# Fitting an antibody Fv to a charged face of a DUF1806 protein

This site poses a problem of mixed chemistry. Its strands carry acidic and basic side chains among leucines, methionine and aromatic residues, and charged loops and both chain ends lie around them. A binder has to cover the nonpolar patches while offering partners to the charges it takes out of water.

The target was a DUF1806 domain-containing protein from the Terrabacteria group. None of these binders was made or assayed, and the structures and outcomes alike are computed.

Target sequence: MQPISPEKIQPLLEHFCNRDVYLHLETTNGSYAVLRGEKTISVGSFVRNVVVRFERGMITGNGPYRVGLKMEHGWIYAEGLTDWDPASTENVLLMAGHDEEGRLMIAFQLSVTPFGTESGEKE

Starting Fv: VH: EVQLVESGGGLVQPGGSLRLSCAASGFTFSYSVMHWVRQAPGKGLEWVAATRIDTGLKTYADSVKGRFTISADTSKNTAYLQMNSLRAEDTAVYYCARMELSKLNALAYWGQGTLVTVSS VL: DIQMTQSPSSLSASVGDRVTITCRASQSVMSALAWYQQKPGKAPKLLIYSADSLQSGVPSRFSGSRSGTDFTLTISSLQPEDFATYYCQQYHSGGTFGQGTKVEIK

Folding the sequences together gives this model.
């Protein structure tokens, strides 16, 4: 993985527009909030293999980055993105956010095929 | 084909030092996060350390902090584990493994391991 | 560090049996949980990543599931080649392994 280059991410987002694509969006503040001993609760979100269709995708910020997906009747926002897989293509975009200690805090991934199993493909 | 080959294991006395190497091929080394995982004889797996090659970020298990140093040389596609102040409990097979962001940071590829024996 | 409590430590089963192994994380690890198979004298092999996703080359009789901080590996119909030790690993922060589950032939 490498630090996000917005100029490389933006064209990939545009290629996903107006297509049915699978989303993995998962977030947490859990381990960080617990370790600080604060009164704040552990919160998170989990979206996996939900099909989305967005009209416009945009990456903004100076690090950490934010991705917005404009849908017909709403938005999806992912913030705190720091890293991507430079092997990403027009068919799979792999992004994540890690904190200063390397903890995984957010996953943001788009794919034209479902995430997960390749079962039955061998053995 | 992804390959990871560990080397540098051997017999060493307590308080001694040893450097392990992990030679990597079949992928872009500079995009990798490399891990060391050890297994004491008859025991389970224990994570030891990781390095993110592109940023130089290093993380360690509490059991090895201050004694072990993970590093990498991109010109040789090789990760290293420098082990100092070795103890009997450091006796293990040491594996290197490669993290995959496409697998949400799971260790998808492993070497065959190198044995380190710390004996007085 | 995040603690991973794996159970059982060992089990005996016959070919064709359904086998279930569990891991519990001491705190949230998101979906950053993997299952590995290890045979004697061999390196671990990744079976399941992201709690529920099957690695390429792994038979469909293996499956993973998550409920909060509880994770399960299931082998739907045990085969002779499945007698091995299984480990869970959280990789949300560093990487902590469970103590392992040895699956033996009855």
């Amino acid at each position: 993985m490498q630090p996000i280059s917005p100029e490389k991410i933006q064209p990939l987002l545009e290629h996903f527009c107006n297509r049915d694509v699978y989303l993995h969006l998962e977030t947490t503040n859990g381990s960080y909030a617990v370790l600080r001993g604060e009164k704040t609760i552990s919160v998170g979100s989990f979206v996996r293999n939900v099909v989305v269709r967005f009209e416009r995708g945009m990456i903004t910020g100076n690090g950490p980055y934010r991705v917005g997906l404009k849908m017909e009747h709403g938005w999806i926002y992912a913030e705190g993105l720091t890293d991507w897989d430079p092997a990403s293509t027009e068919n799979v975009l792999l992004m994540a956010g890690h904190d200063e200690e390397g903890r995984l805090m957010i996953a943001f991934q788009l794919s034209v095929t479902p995430f997960g199993t390749e079962s039955g493909e061998k053995e | 084909e992804v390959q990871l080959v560990e080397s540098g294991g051997g017999l060493v006395q307590p308080g001694g030092s040893l450097r392990l190497s992990c030679a990597a091929s079949g992928f872009t080394f500079s995009y990798s996060v490399m891990h060391w995982v050890r297994q004491a004889p008859g025991k389970g797996l224990e994570w030891v350390a990781a390095t993110r090659i592109d940023t130089g970020l290093k993380t360690y298990a509490d059991s090895v902090k201050g004694r072990f140093t993970i590093s990498a040389d991109t010109s040789k596609n090789t990760a290293y584990l420098q082990m100092n102040s070795l103890r009997a409990e450091d006796t293990a097979v040491y594996y290197c493994a490669r993290m995959e962001l496409s697998k949400l940071n799971a260790l998808a590829y492993w070497g065959q391991g190198t044995l380190v024996t710390v004996s007085s | 560090d995040i603690q991973m409590t794996q159970s059982p430590s060992s089990l005996s089963a016959s070919v064709g049996d359904r086998v279930t192994i569990t891991c519990r994380a001491s705190q949230s690890v998101m979906s950053a949980l993997a299952w590995y198979q290890q045979k004697p004298g061999k390196a671990p092999k990744l079976l399941i990543y992201s709690a529920d996703s099957l690695q390429s080359g792994v038979p469909s009789r293996f499956s993973g599931s998550r409920s909060g901080t509880d994770f399960t590996l299931t082998i739907s119909s045990l085969q002779p080649e499945d007698f091995a030790t299984y480990y869970c690993q959280q990789y949300h922060s560093g990487g902590t392994f469970g103590q392992g589950t040895k699956v033996e032939i009855k």

Binder residues are prefixed VH or VL and numbered sequentially along each chain, not by an antibody scheme. Residues without a prefix belong to the target. Each round built on the current lead, initially the starting Fv.

## Round 1: VL S31->R

VL S31, in CDR-L1, hydrogen-bonded to the target's E26 through both its side chain and its backbone. The binder carrying VL S31->R was predicted to underperform the current lead by a wide margin.

The variant could not be placed reliably on the target, so its contacts are unknown. Arginine beside a glutamate looks attractive, but E26 already had a salt bridge with VL R66. A long cation probably fitted poorly where a small hydroxyl had made a close bond.

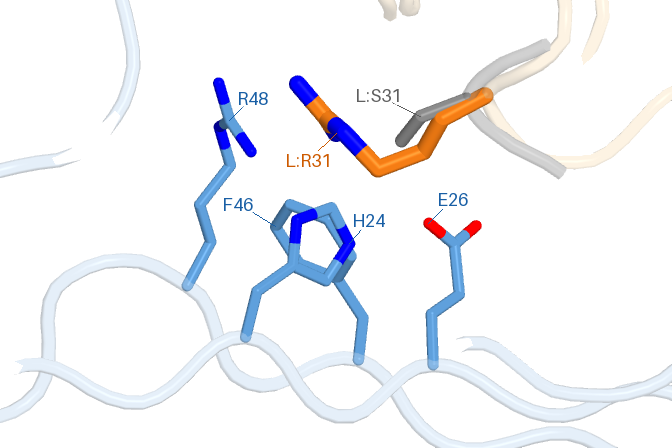
VL S31->R, laid onto the earlier design's pose near H24, E26, F46 and R48, with the old side chain gray, the new one orange and target residues blue. Here and below, any dashes link polar atoms that lie close in one sampled model; the discussion ignores those that don't recur across predictions.

## Round 2: VH Y31->G + VL A32->S

VH Y31, in CDR-H1, made a main-chain hydrogen bond with the target's M1 and packed against Q2 and P86. VL A32 only grazed L104. With both substitutions, the modelled binder appeared to bind much less tightly.

No dependable binding mode emerged. Glycine removes the ring and loosens the backbone, while serine adds polarity beside a leucine. Either could have been costly, and this round did not separate them.

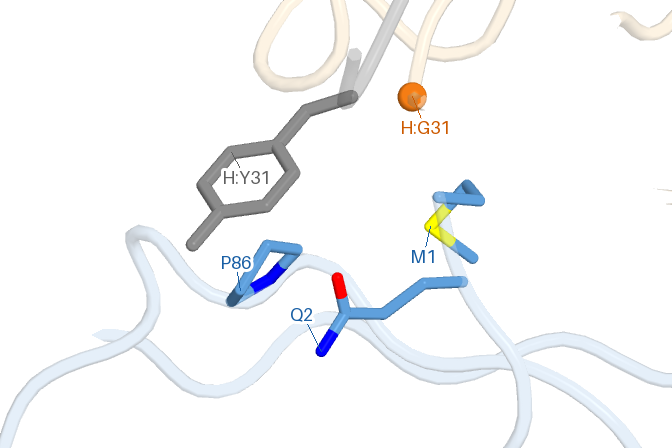
VH Y31->G, with the target's M1, Q2 and P86.

## Round 3: VH D54->F + VL S53->N

VH D54, in CDR-H2, brushed the target's first three residues, and VL S53, in CDR-L2, hydrogen-bonded to R48. This variant's predicted binding fell far short of the current lead's.

Its position on the target was uncertain. Asparagine can accept a hydrogen bond from arginine but needs more room than serine, and phenylalanine replaced a charge with a bulky ring. I could not assign the loss to either alone.

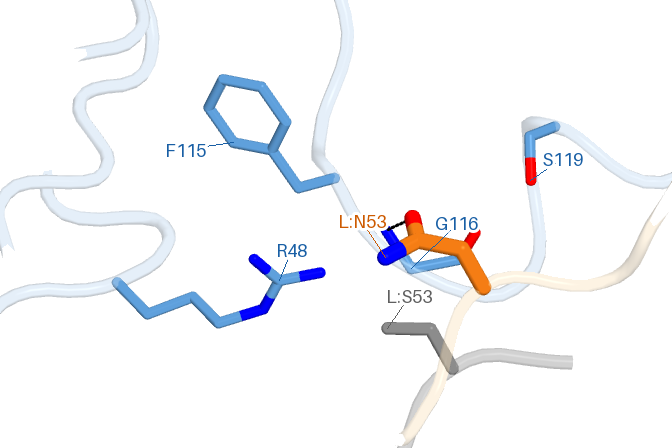
VL S53->N, with the target's R48, F115, G116 and S119.

## Round 4: VH T55->N + VL S93->R

VH T55 had no persistent contact with the target, while VL S93, in CDR-L3, lay against R103. Once these substitutions were made, recognition was predicted to deteriorate sharply.

There was no trustworthy complex to inspect. Repulsion between the new arginine and R103 is a plausible cause, although the asparagine may also have disturbed CDR-H2.

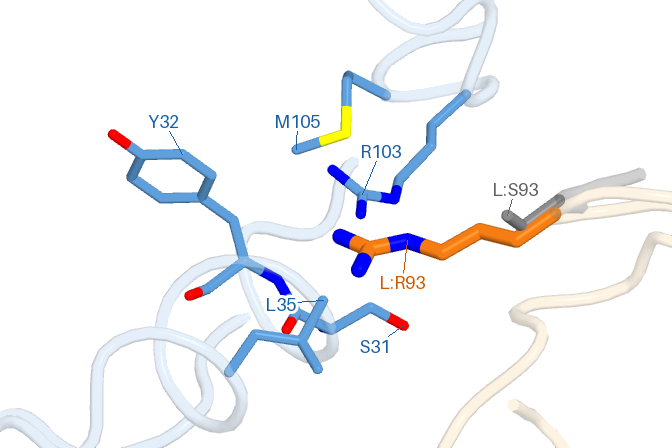
VL S93->R, superposed on the earlier design's pose near the target's S31, Y32, L35, R103 and M105.

## Round 5: VH Y31->D + VL H92->F

VH Y31 held the target's N-terminus and P86. VL H92, in CDR-L3, packed on L104 and hydrogen-bonded to its backbone, with one bond running main chain to main chain. Under this pair of substitutions, the computed interface became much weaker.

The binding mode was unresolved. Aspartate lacks tyrosine's packing surface, and phenylalanine lacks histidine's ring nitrogens, so each may have removed something useful.

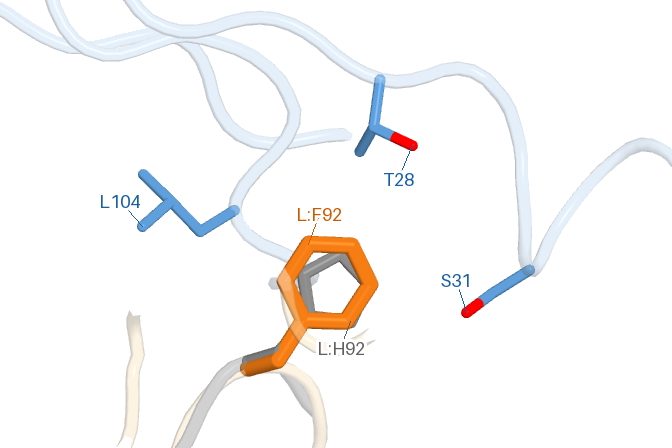
VL H92->F, overlaid on the earlier design's pose beside the target's T28, S31 and L104.

## Round 6: VH L57->D

VH L57, in CDR-H2, made glancing contact with the target's E100, E101 and G102. The binder carrying VH L57->D was predicted to perform far below the current lead.

It had no well-defined placement, but the chemistry suggests a reason: the substitution pointed a carboxylate toward two glutamates. Charges can repel even where side chains hardly meet.

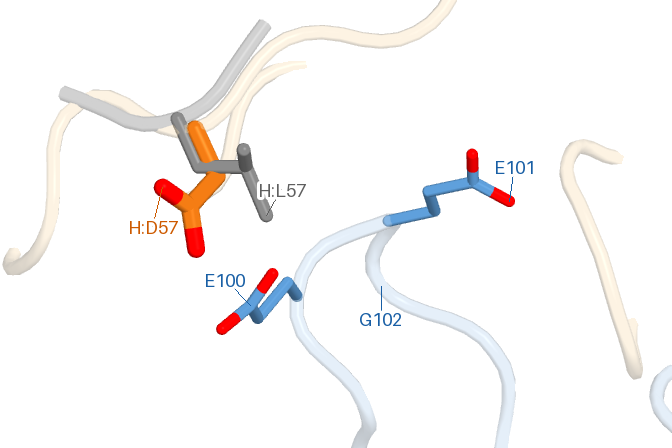
VH L57->D, laid onto the earlier design's pose next to the target's E100, E101 and G102.

## Round 7: VL L54->I

VL L54, in CDR-L2, rested against S119 in the target's C-terminal tail. With VL L54->I, the binder appeared in the prediction to bind less tightly.

The complex was again uncertain, and the single original contact does not explain the loss. Isoleucine branches closer to the backbone than leucine and may have altered the loop's shape.

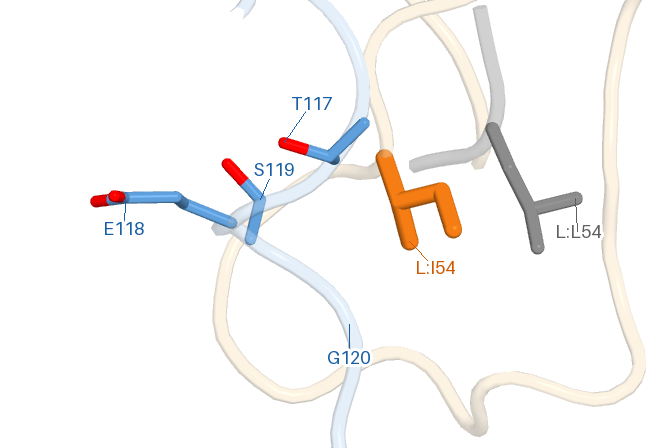
VL L54->I, with the target's T117, E118, S119 and G120.

## Round 8: VH Y31->F + VL S56->G

VH Y31 lay against the target's Q2 and P86, and VL S56, in CDR-L2, packed on E118. The variant's predicted binding was far poorer than the current lead's.

No convincing arrangement was found. Phenylalanine kept the ring but dropped the hydroxyl, while glycine gave up a contact and added flexibility. Every replacement of VH Y31 so far had come with a second substitution, so the tyrosine's importance was only suggested.

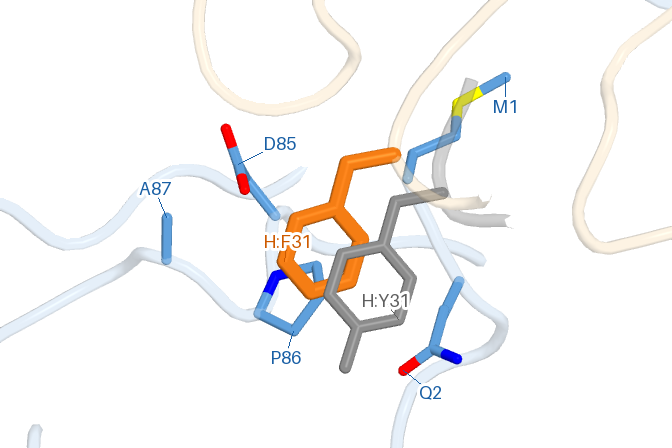
VH Y31->F, superposed on the earlier design's pose near the target's M1, Q2, D85, P86 and A87.

## Round 9: VL Q55->E + VL S93->F

VL Q55, in CDR-L2, skimmed the target's E118, and VL S93 packed on R103. With these two substitutions made, recognition was predicted to improve, and the variant became the current lead.

VL F93 packed against both E101 and R103. VL E55 made no lasting contact, and VL L54 lost its packing on S119. A neutral ring can cover the aliphatic stems of charged residues without the repulsion an arginine would risk. That makes the phenylalanine the likelier contributor, but neither substitution was tried alone.

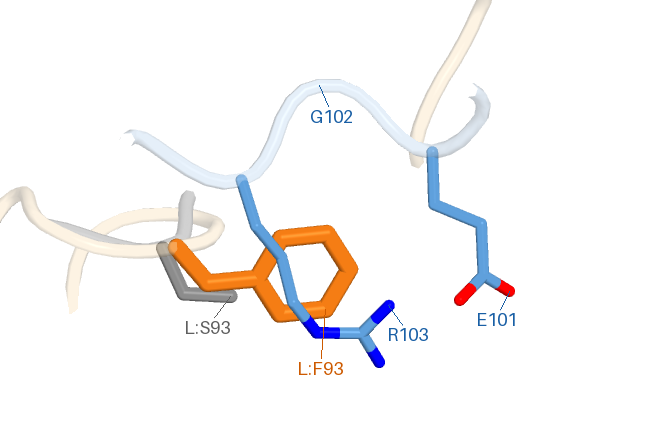
VL S93->F, with the target's E101, G102 and R103.

## Round 10: VH R52->G + VH L57->Y

VH R52, in CDR-H2, packed on the target's M1 and formed a salt bridge with D83. VH L57 sat at the edge of the E100–G102 loop. Under these substitutions, the interface was computed to become far weaker.

The variant did not settle into a credible complex. Glycine can supply neither arginine's charge nor its packing, which could account for the loss, though the tyrosine may also have crowded the loop.

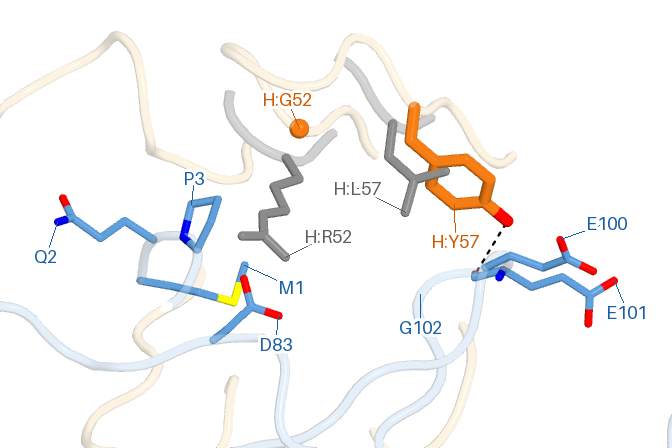
VH R52->G + VH L57->Y, with the target's M1, Q2, P3, D83 and E100–G102.

## Round 11: VL S53->E

VL S53 offered its hydroxyl to the target's R48. The binder carrying VL S53->E was predicted to underperform the current lead.

VL E53 formed a salt bridge with R48, hydrogen-bonded to the backbone of G116, and packed on R48, F115 and G116. Elsewhere, a hydrogen bond between VL S28 and T28 disappeared. The local contacts alone do not explain the result. R48 was already paired with VL D52, so a second carboxylate may have cost more in desolvation and repulsion than it returned.

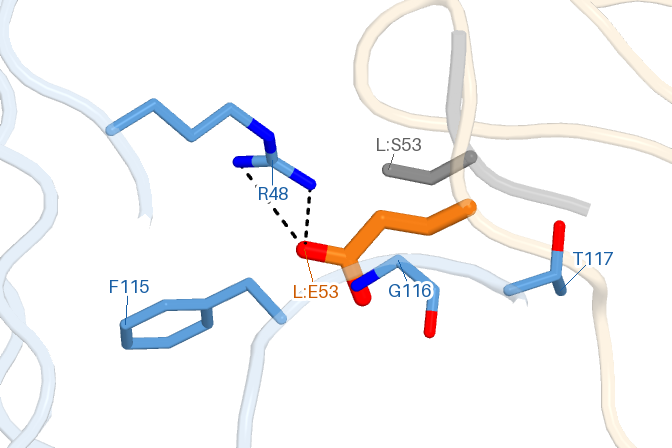
VL S53->E, with the target's R48, F115, G116 and T117.

## Round 12: VH R52->G + VL S31->N

VH R52 engaged the target's M1 and D83, and VL S31 hydrogen-bonded to E26. With both replaced, the modelled binder appeared to bind far less tightly.

Its contacts could not be read with confidence. The D83 salt bridge was no longer possible, and asparagine, like arginine in round 1, may have been too large beside E26. Their shares of the loss remained unknown.

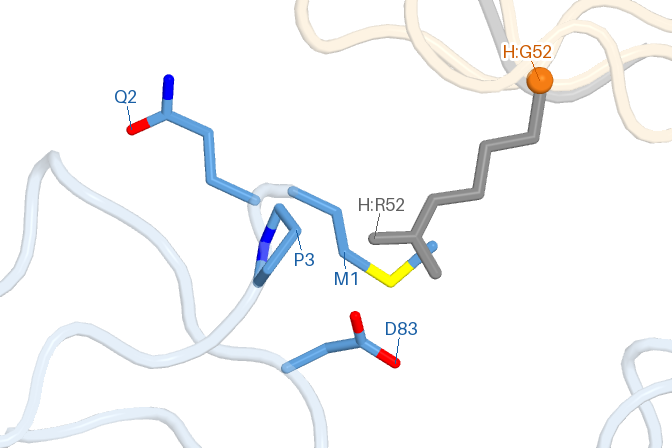
VH R52->G, overlaid on the earlier design's pose near the target's M1, Q2, P3 and D83.

## Round 13: VL Y91->G

VL Y91, in CDR-L3, had no sustained contact with the target. The VL Y91->G variant's predicted binding far outperformed the current lead's, and the substitution was carried forward.

VL G91 made only marginal contact with L104, too little to explain the gain. I suspect an indirect effect: removing the ring or freeing the backbone may have let VL H92 and VL F93 sit more comfortably.

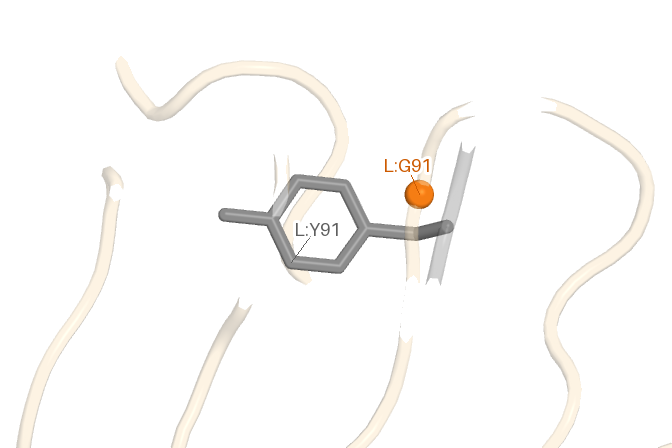
VL Y91->G, with no target residue near enough to be drawn.

## Round 14: VH R52->Y

VH R52 still packed on the target's M1 and paired with D83. With VH R52->Y made, recognition was predicted to deteriorate greatly.

VH Y52 instead packed on G102 and hydrogen-bonded to its backbone. VH Y31 gained packing on P3, and VH S102 gained packing and a hydrogen bond with D85. However, VH Y31 lost its main-chain bond to M1, and VL H92 lost its packing on L104. This single substitution suggests, in line with both glycine variants, that the arginine anchored the Fv in a way the new contacts could not replace.

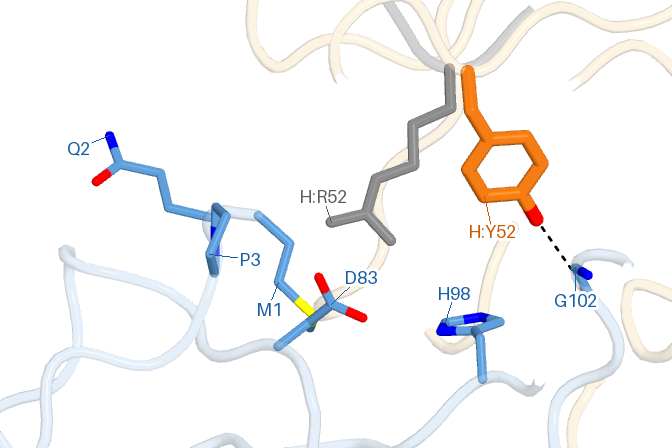
VH R52->Y, with the target's M1, Q2, P3, D83, H98 and G102.

## The final design and what the target wants

The best design was the round 13 variant, VL Q55->E + VL Y91->G + VL S93->F. It formed a confidently modelled interface and was predicted to bind far better than the starting Fv.

Final Fv: VH: EVQLVESGGGLVQPGGSLRLSCAASGFTFSYSVMHWVRQAPGKGLEWVAATRIDTGLKTYADSVKGRFTISADTSKNTAYLQMNSLRAEDTAVYYCARMELSKLNALAYWGQGTLVTVSS VL: DIQMTQSPSSLSASVGDRVTITCRASQSVMSALAWYQQKPGKAPKLLIYSADSLESGVPSRFSGSRSGTDFTLTISSLQPEDFATYYCQQGHFGGTFGQGTKVEIK

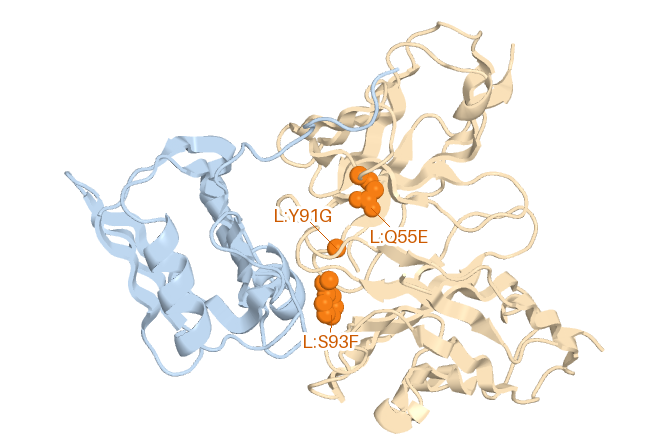
The whole final complex, with the target pale blue, the binder pale orange and the side chains that differ from the start as orange spheres.

The predictions favor one well-placed countercharge for each of three target residues: VH R52 for D83, VL R66 for E26 and VL D52 for R48. Small hydroxyls at VL S31 and VL S53 complete the latter two sites. At the tail, VL R61 also paired with E123.

Nonpolar contact came from VL M30 on L104, M105 and I106, and from VH L101 on M1 and W84, while VH N105 hydrogen-bonded to H98. None of these was varied. The models also favor keeping VH Y31 at the N-terminus and VL H92 on L104, with glycine at VL 91 and a neutral aromatic at VL 93, although only the glycine's effect was isolated.

They disfavor losing VH R52, enlarging either serine, placing an acid at VH 57 beside the target's glutamates, swapping VL L54 for isoleucine and, less certainly, facing R103 with another arginine. Here, additional contacts did not by themselves mean tighter predicted binding.